# Fitting a nanobody to a bacterial DUF2188 protein

How does a binder grip a surface made largely of charged and polar groups? Water already solvates such groups well, so covering them has a cost that new interactions must repay. That is the problem posed by the strands and loops of this target, a bacterial DUF2188 domain-containing protein.

Target sequence: MAEKKPAVHTVPNKDGGWDNKQDGKTISHHPTKAAAEESGRRAAKQDKTEHRIHNKDGKISNANSYGNDPIPPKDKN

Starting nanobody (VHH): QLQLVESGGGLVQAGGSMRLSCAASRNIIHYELGWHRQAPGKQRELVAKILDDYTFYADSVKGRFTISRDNTKNTVYLQMNSLKVEDTAVYYCAALSLYTNGEYWGQGTQVTVSS

Here is the predicted structure of the unmutated complex.
């Protein structure tokens, strides 16, 4: 069994709300993007993997590397 | 190294249909797959992507294009219906690793829609 953990993906749900997905499974569903992002961040931190947020325009934001550095919010360019 | 090879492009009349294929050199189950396009003089844009059962479509193609994948054939498809002249572009297959930030791109296939 591989010890490598896949990234956590926060994606819009076509039927409303937002899902967190990992390794082909929906691991949680939330009514708002903010709630889904928070839950997905905790899951990615627990698994020590990437957290990728899929915005509704199709662009991906990486939220955190787990470990020691917070998101650098000033680099929004 | 994941290699991606597009096929199925060519010349089509407006209102017509065309299906693009992208063959991968290895198992695609661990990748997000997508199609991008670049028209002459324009920036490359995301057309569609697929991650498990999640799909995304650009507004300009929604309702006309469908992305799908066949994991047993390591192939991703773009079905393009109701084609418009503004769909004319080079279409690129892309893969983003679910485990790393690795991105892989095909060489592109030309789609030309004539009026």
């Amino acid at each position: 069994m591989a010890e490598k953990k896949p990234a956590v993906h926060t994606v819009p749900n076509k039927d409303g709300g937002w899902d967190n997905k990992q390794d082909g499974k929906t691991i949680s569903h939330h009514p708002t993007k903010a709630a889904a992002e928070e839950s997905g961040r905790r899951a990615a931190k627990q698994d020590k993997t990437e957290h990728r947020i899929h915005n509704k325009d199709g662009k991906i934001s990486n939220a955190n590397s787990y470990g020691n550095d917070p998101i650098p919010p000033k680099d929004k360019n | 190294q994941l290699q991606l090879v597009e096929s199925g492009g060519g010349l089509v009349q407006a209102g017509g249909s065309m299906r693009l294929s992208c063959a991968a050199s290895r198992n695609i189950i661990h990748y997000e797959l997508g199609w991008h396009r670049q028209a002459p003089g324009k920036q490359r844009e995301l057309v569609a992507k697929i991650l498990d059962d999640y799909t995304f479509y650009a507004d300009s193609v929604k309702g006309r294009f469908t992305i799908s994948r066949d994991n047993t054939k390591n192939t991703v498809y773009l079905q393009m219906n109701s084609l418009k002249v503004e769909d004319t572009a080079v279409y690129y297959c892309a893969a983003l690793s679910l485990y790393t930030n690795g991105e892989y791109w095909g060489q592109g296939t030309q789609v030309t829609v004539s009026s």

All structures and binding outcomes here are computed rather than measured. Residues are numbered sequentially along each chain, not by an antibody scheme. Each step alters the running best, which at first is the starting nanobody, a design with no reliably modelled position on the target.

## The CDR3 and CDR2 loops

What happens when the CDR3 substitution L98->S trades a leucine for a small hydroxyl side chain? Predicted binding is much stronger, and this becomes the running best. The nanobody now takes a defined position, with S98 pairing backbone to backbone with target A7 and hydrogen bonding to target H9. A short polar side chain plausibly lets the backbones approach while offering the histidine a partner, which leucine cannot do.

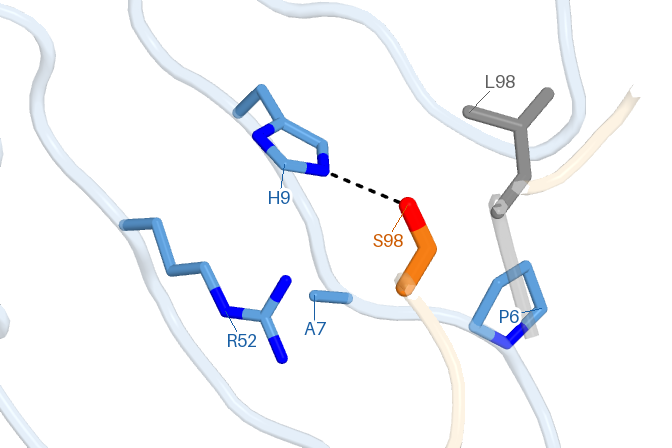
L98->S beside target P6, A7, H9 and R52, with the old side chain gray, the new one orange and target residues blue. Each close-up shows one of several predicted models, with close polar atoms joined by dashes; the text follows the consensus of the predictions, so the two can differ.

How does CDR2 respond to D52->R/F56->W? Predicted affinity falls steeply, and the pair is dropped. Binder D52 had formed a salt bridge with target K21 and rested against G24, while binder F56 lay on target D57 and G58. The variant cannot be placed reliably. Arginine may repel the lysine, but the larger ring could also be responsible.

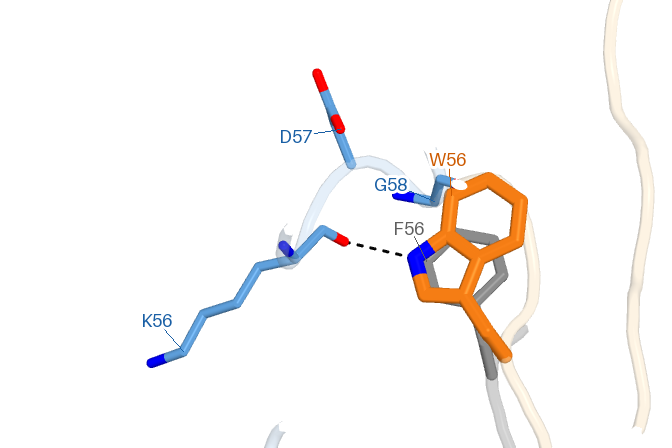
F56->W beside target K56, D57 and G58.

What does N101->S/E103->Q do in CDR3? Predicted affinity increases, and both substitutions are carried forward. Binder N101 had hydrogen bonded to target E50 and R52, whereas serine keeps only the bond to E50. Position 103 makes no lasting contact in either form, although it loses a negative charge. These contacts do not explain the gain, and neither substitution can be credited alone.

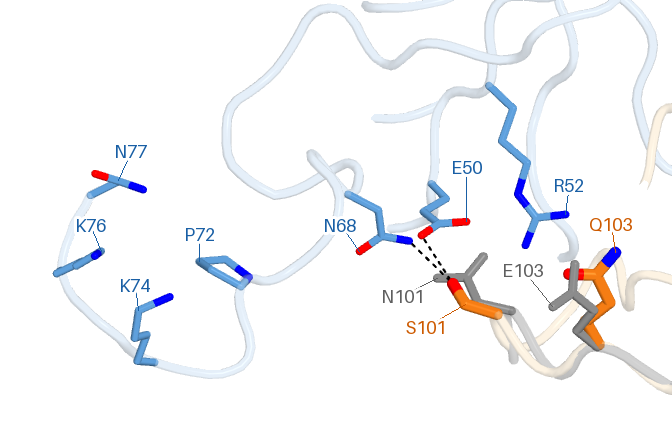
N101->S/E103->Q with target residues including E50 and R52.

Suppose polar side chains replace hydrophobic ones in both loops, as in F56->Q/L96->H? This step is predicted to destabilize the complex greatly and is set aside. Binder Q56 exchanges packing on target D57 and G58 for hydrogen bonds to the backbone of N55 and K56. Binder H96 bonds to target E50 and R52 and lies against R52, where leucine only grazed R52 and I60.

Yet the nanobody shifts, losing the packing of its K49 on target G58, its D52 salt bridge to target K21 and its S97 backbone bond to target R52. New hydrogen bonds need not repay the interactions they displace.

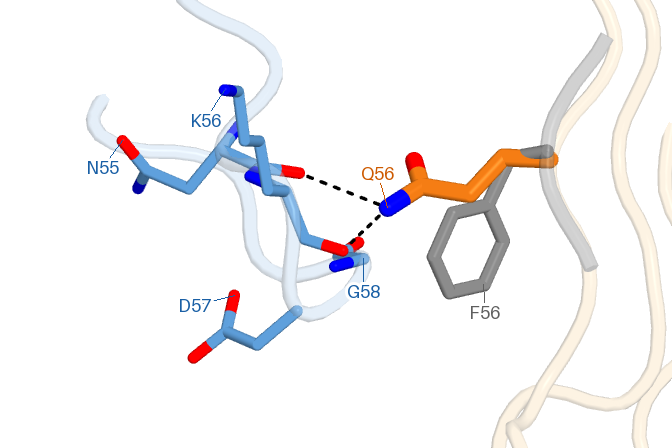
F56->Q beside target N55, K56, D57 and G58.

What if the hydroxyl at 98 sits on an aromatic ring, through S98->Y? Predicted binding is weaker, so serine stays. The backbone pairing with target A7 survives, but the bond to H9 disappears, as does the salt bridge from binder D52 to target K21. Tyrosine probably holds its hydroxyl too far out to stand in for serine.

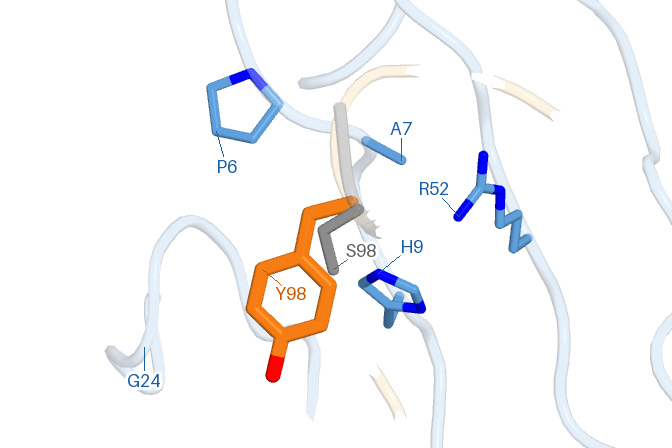
S98->Y among target P6, A7, H9, G24 and R52.

## CDR1 and the CDR3 edge

How much does shortening an acid matter, with E32->D in CDR1? Predicted affinity is essentially unchanged, and the running best keeps glutamate. Both side chains only brush target H54 and I60, so in this design there seems little to gain or lose by altering the reach.

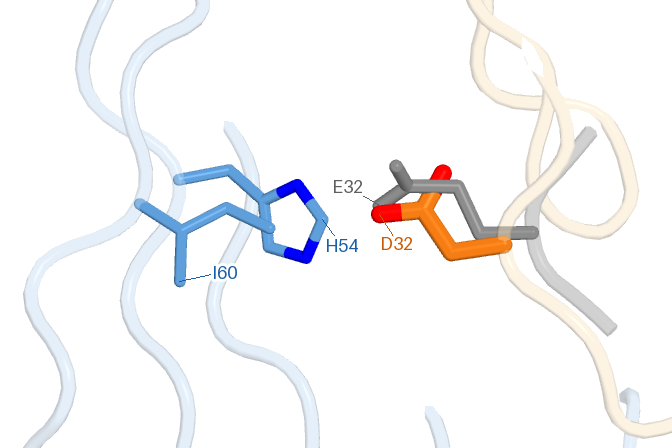
E32->D beside target H54 and I60.

What follows from S97->E/Y99->L, on either side of binder S98? Predicted affinity decreases sharply, and neither substitution is kept. Binder S97 had made a backbone hydrogen bond to target R52, and binder Y99 had lain across target K4, K5 and P6. No dependable arrangement remains. A broad ring may suit proline and the lysines' carbon chains better than leucine does, but its loss cannot be separated from the added charge.

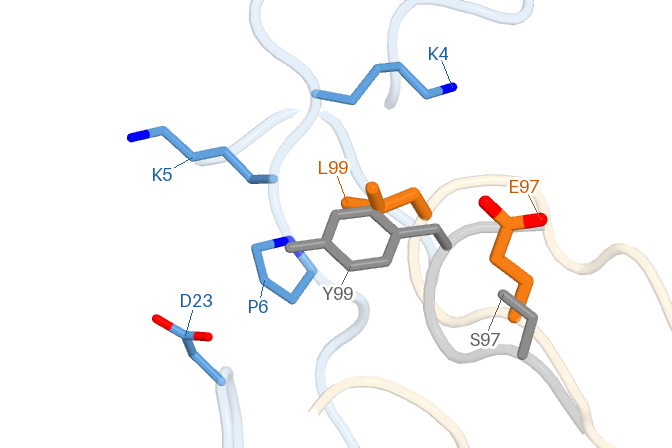
S97->E/Y99->L with target K4, K5, P6 and D23.

How does a long, positive side chain fare in S98->R? Predicted binding is far weaker, leaving serine in place. Like tyrosine, arginine retains the backbone pairing with target A7 but gives up the bond to H9, and binder D52 loses its salt bridge to target K21. Length is a likely problem, perhaps compounded by positive charge near target R52.

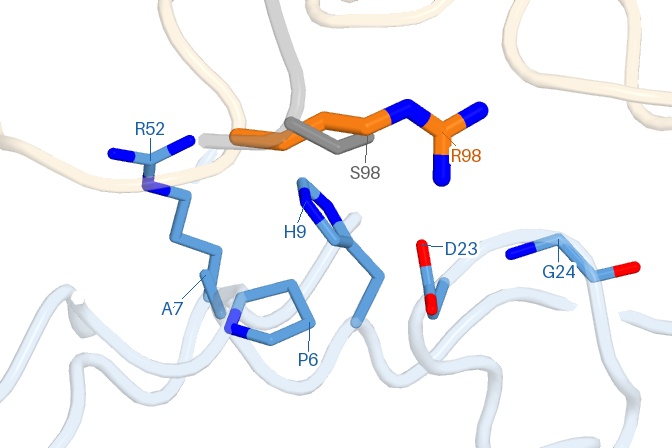
S98->R among target P6, A7, H9, D23, G24 and R52.

## Around target G58 and H9

What comes of exchanging a ring for a branched hydrocarbon, with F56->L? The substitution is predicted to destabilize the complex severely and is discarded. Phenylalanine covers target D57 and G58, while leucine reaches only G58. Glycine leaves the backbone accessible, and a flat ring probably covers that surface better than a branched group of similar hydrophobicity.

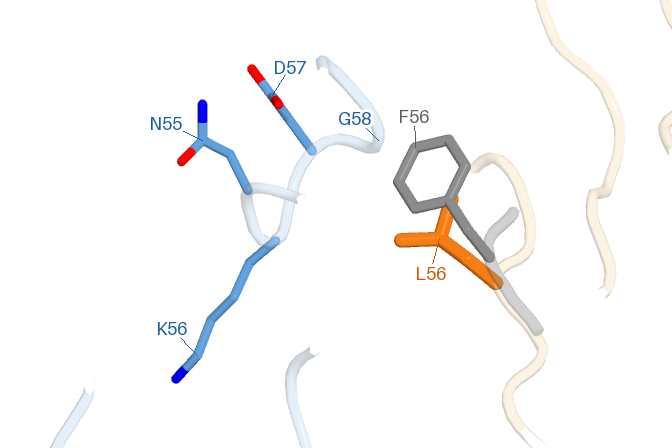
F56->L beside target N55, K56, D57 and G58.

Where does H30->Y/K49->S, spanning CDR1 and CDR2, lead? Predicted affinity falls a long way, so the running best stands. Binder H30 had rested on target D23. Binder K49 had hydrogen bonded to target H54 and the G58 backbone while also lying against G58. The variant has no trustworthy placement. Serine is probably too short for the lysine's role, though the tyrosine may contribute too.

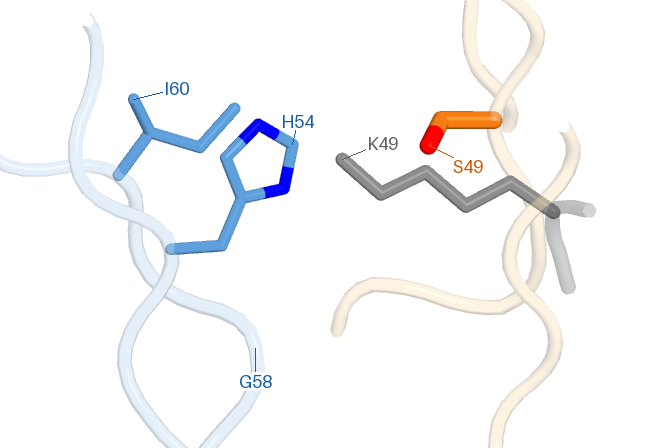
K49->S beside target H54, G58 and I60.

And a short acid in CDR3, from S98->D? Predicted binding stays about level, and serine is retained. Aspartate preserves the bonds to target A7 and H9, adds packing against P6 and H9, and forms a salt bridge with R52. The extra contacts bring no clear benefit, possibly because stripping water from a carboxylate is costly. The residues that fare best at 98 are both short and both bond to target H9.

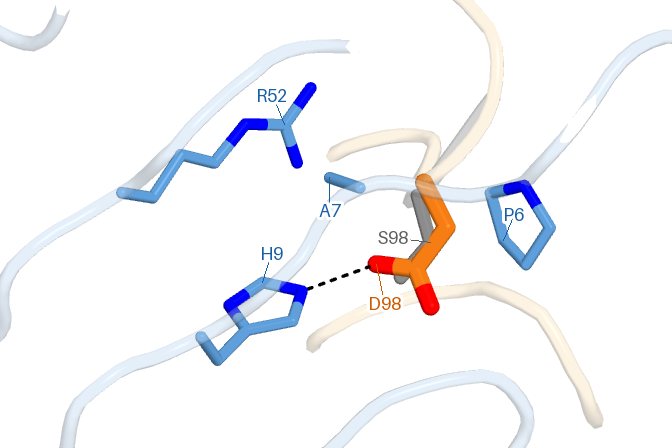
S98->D beside target P6, A7, H9 and R52.

## CDR2 against target V11, P12 and K21

What is the effect of D52->T/Y54->W? Predicted binding is much weaker, and the pair is left behind. Binder T52 touches target G24 but cannot form the salt bridge to K21. Binder W54 keeps tyrosine's contacts with target V11, P12 and H54, adding packing on K21 and a hydrogen bond to the P12 backbone. The missing charge, the bulkier ring or both could account for the result.

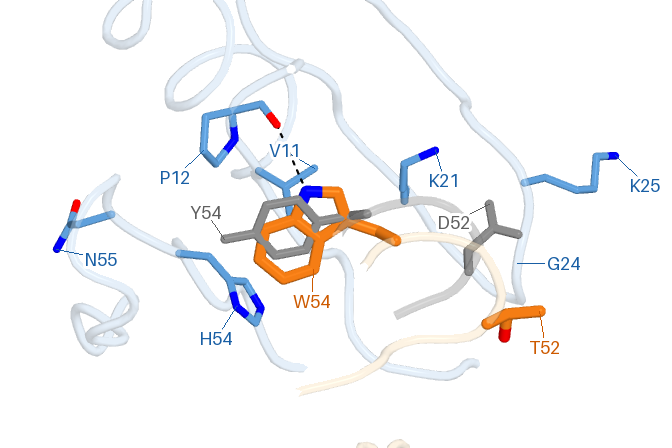
D52->T/Y54->W among target V11, P12, K21, G24, K25, H54 and N55.

What if position 52 changes alone, through D52->G? Predicted affinity decreases, so aspartate remains. The salt bridge to target K21 goes, and glycine makes no persistent contact in its place. This suggests that an acid is useful near that lysine, although glycine may also loosen the loop.

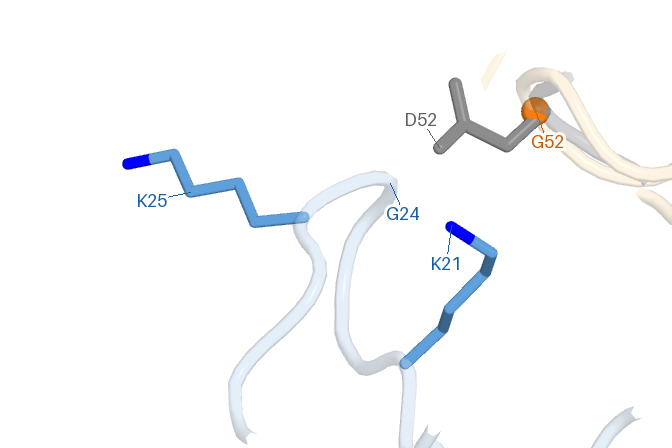
D52->G beside target K21, G24 and K25.

How does the same loop take Y54->L? Predicted affinity falls markedly, and tyrosine is kept. Leucine touches target V11 and K21, where the ring had spanned V11, P12 and H54. The nanobody moves, bringing its framework L46 onto target K59 and its F56 onto target P12 and H54. Meanwhile, binder D52 and S98 lose their bonds to target K21 and H9, respectively. The tyrosine seems to help align the whole interface.

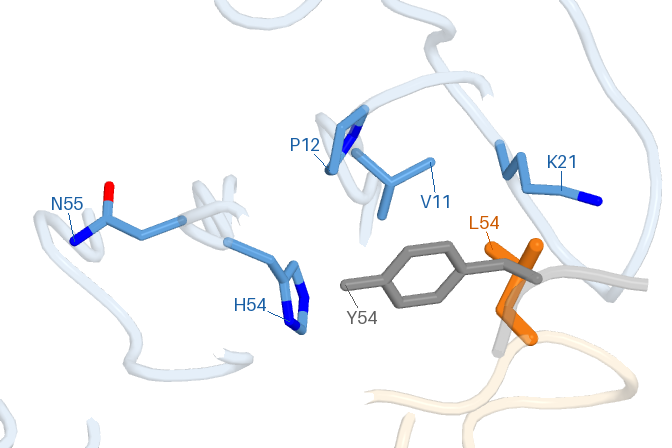
Y54->L beside target V11, P12, K21, H54 and N55.

What about E32->R/Y54->V, a charge reversal in CDR1 with a smaller residue in CDR2? Together they are predicted to destabilize the complex greatly, and neither is adopted. No convincing placement is found. Valine lacks the ring that covered target V11, P12 and H54. Binder E32 had only skimmed target H54 and I60, but arginine there could still disturb the fit.

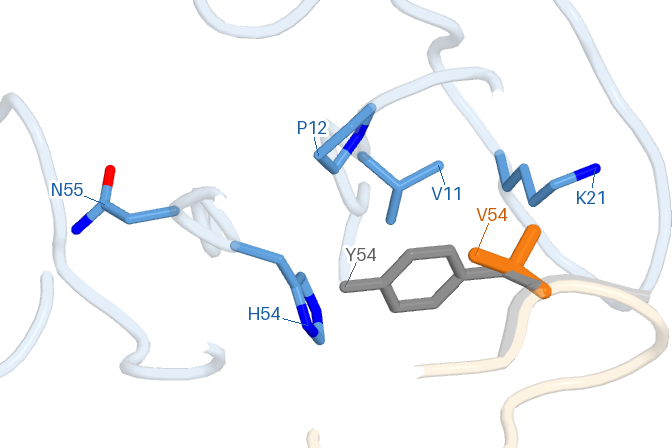
Y54->V laid onto the earlier design's pose, with target V11, P12, K21, H54 and N55.

## The target strand bearing R52 and H54

What happens when L96->W puts a large ring into CDR3? Predicted affinity rises substantially, giving a new running best. Leucine had made only glancing contact with target R52 and I60, whereas tryptophan lies against A7, H9, E50 and R52. Its broad face plausibly fills space that leucine left open, since even polar residues offer surfaces for packing.

The surroundings adjust as well. Binder E32 gains a salt bridge to target R52 and packing on H54. Binder D52 loses its bridge to target K21, and binder S97 its backbone bond to target R52, so neither interaction appears indispensable.

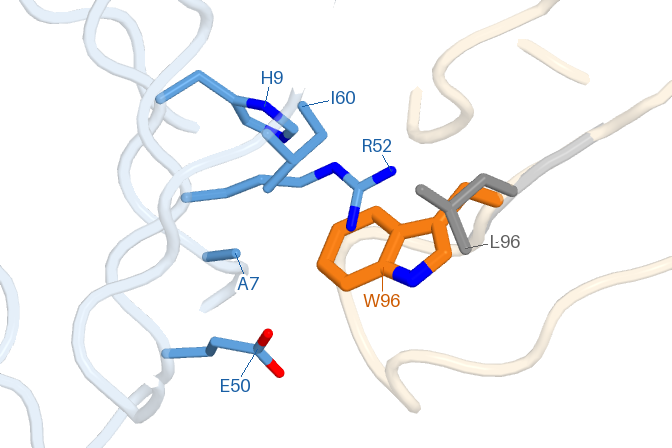
L96->W among target A7, H9, E50, R52 and I60.

With W96 in place, what does E32->T do? Predicted binding becomes far weaker, and glutamate stays. The variant has no well-defined position on the target. Threonine lacks the charge and reach with which glutamate paired with target R52 and lay against H54, a likely cause. The earlier tolerance of aspartate is compatible with this, because it kept the charge and was tried before the salt bridge appeared.

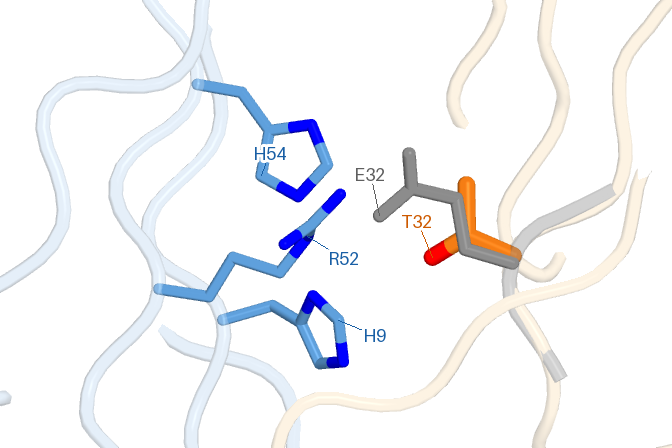
E32->T laid onto the earlier design's pose, with target H9, R52 and H54.

How does removing a CDR2 side chain with Y54->G play out? Predicted affinity decreases drastically, and the running best is unchanged. Glycine offers nothing to replace the ring against target V11, P12 and H54, and the nanobody can no longer be positioned with confidence. As with leucine at this position, lost aromatic packing is a likely explanation.

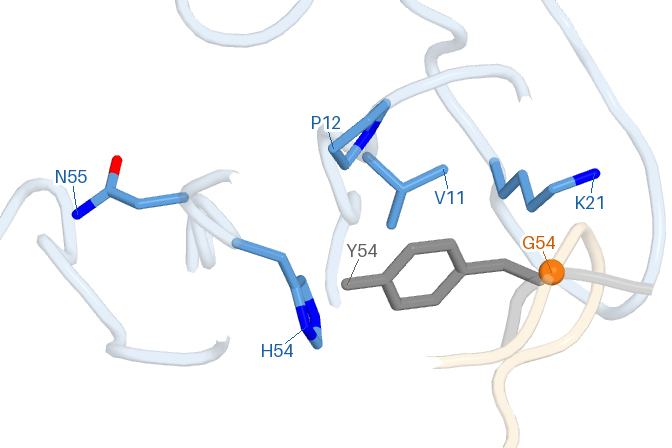
Y54->G laid onto the earlier design's pose, with target V11, P12, K21, H54 and N55.

What does a ring hydroxyl change in F56->Y? Predicted affinity holds roughly steady, so phenylalanine is retained. Tyrosine preserves the packing on target D57 and G58 and adds a hydrogen bond to the D57 backbone. Set beside the leucine result, this suggests that the ring does the work, while the new bond may merely replace one to water.

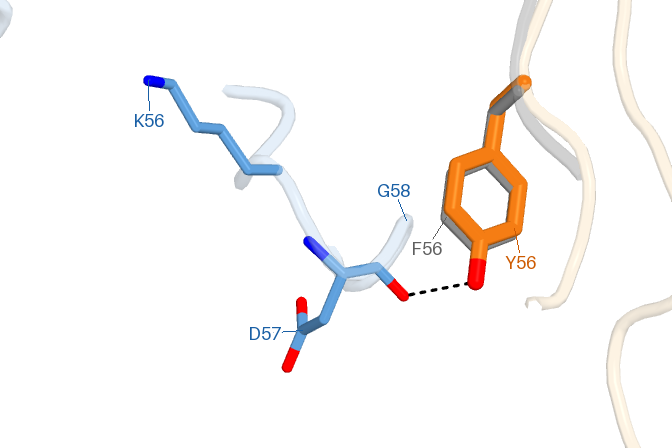
F56->Y beside target K56, D57 and G58.

## The whole interface

The best design overall carries L96->W/L98->S/N101->S/E103->Q. Its predicted binding is far stronger than that of the start, and its interface is modelled with confidence.

Final sequence: QLQLVESGGGLVQAGGSMRLSCAASRNIIHYELGWHRQAPGKQRELVAKILDDYTFYADSVKGRFTISRDNTKNTVYLQMNSLKVEDTAVYYCAAWSSYTSGQYWGQGTQVTVSS

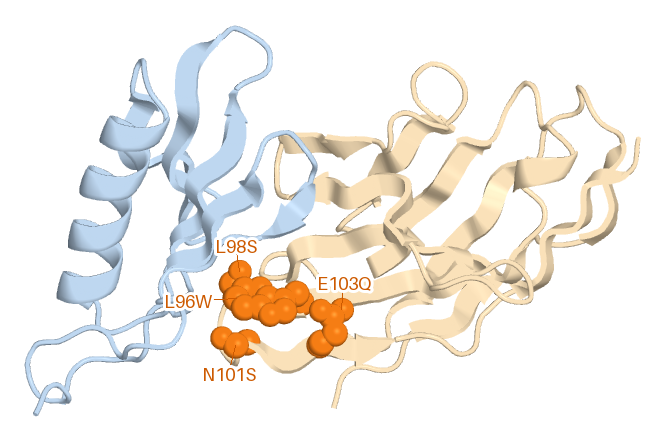
The final complex, with the target pale blue, the binder pale orange and side chains that differ from the start as orange spheres.

What, then, does this target want? The predictions favor aromatic faces supported by well-placed polar groups. On the binder, that means tryptophan at 96 against target A7, H9, E50 and R52, tyrosine at 54 over target V11, P12 and H54, and phenylalanine or tyrosine at 56 on target D57 and G58. Position 98 does best with serine or aspartate, short residues that bond to target H9.

Acids are favored opposite the target's positive groups: binder E32 pairs with target R52, while binder D52 rests against target K21 and binder D53 supplies the salt bridge to it in the final model. Binder H30, K49, Y99 and S101 also make contacts, though each was changed only as part of a pair.

The predictions argue against bulky or positive residues at 98, giving up the rings at 54 and 56, and removing the acids at 32 and 52. They favor preserving the overall fit over simply adding hydrogen bonds.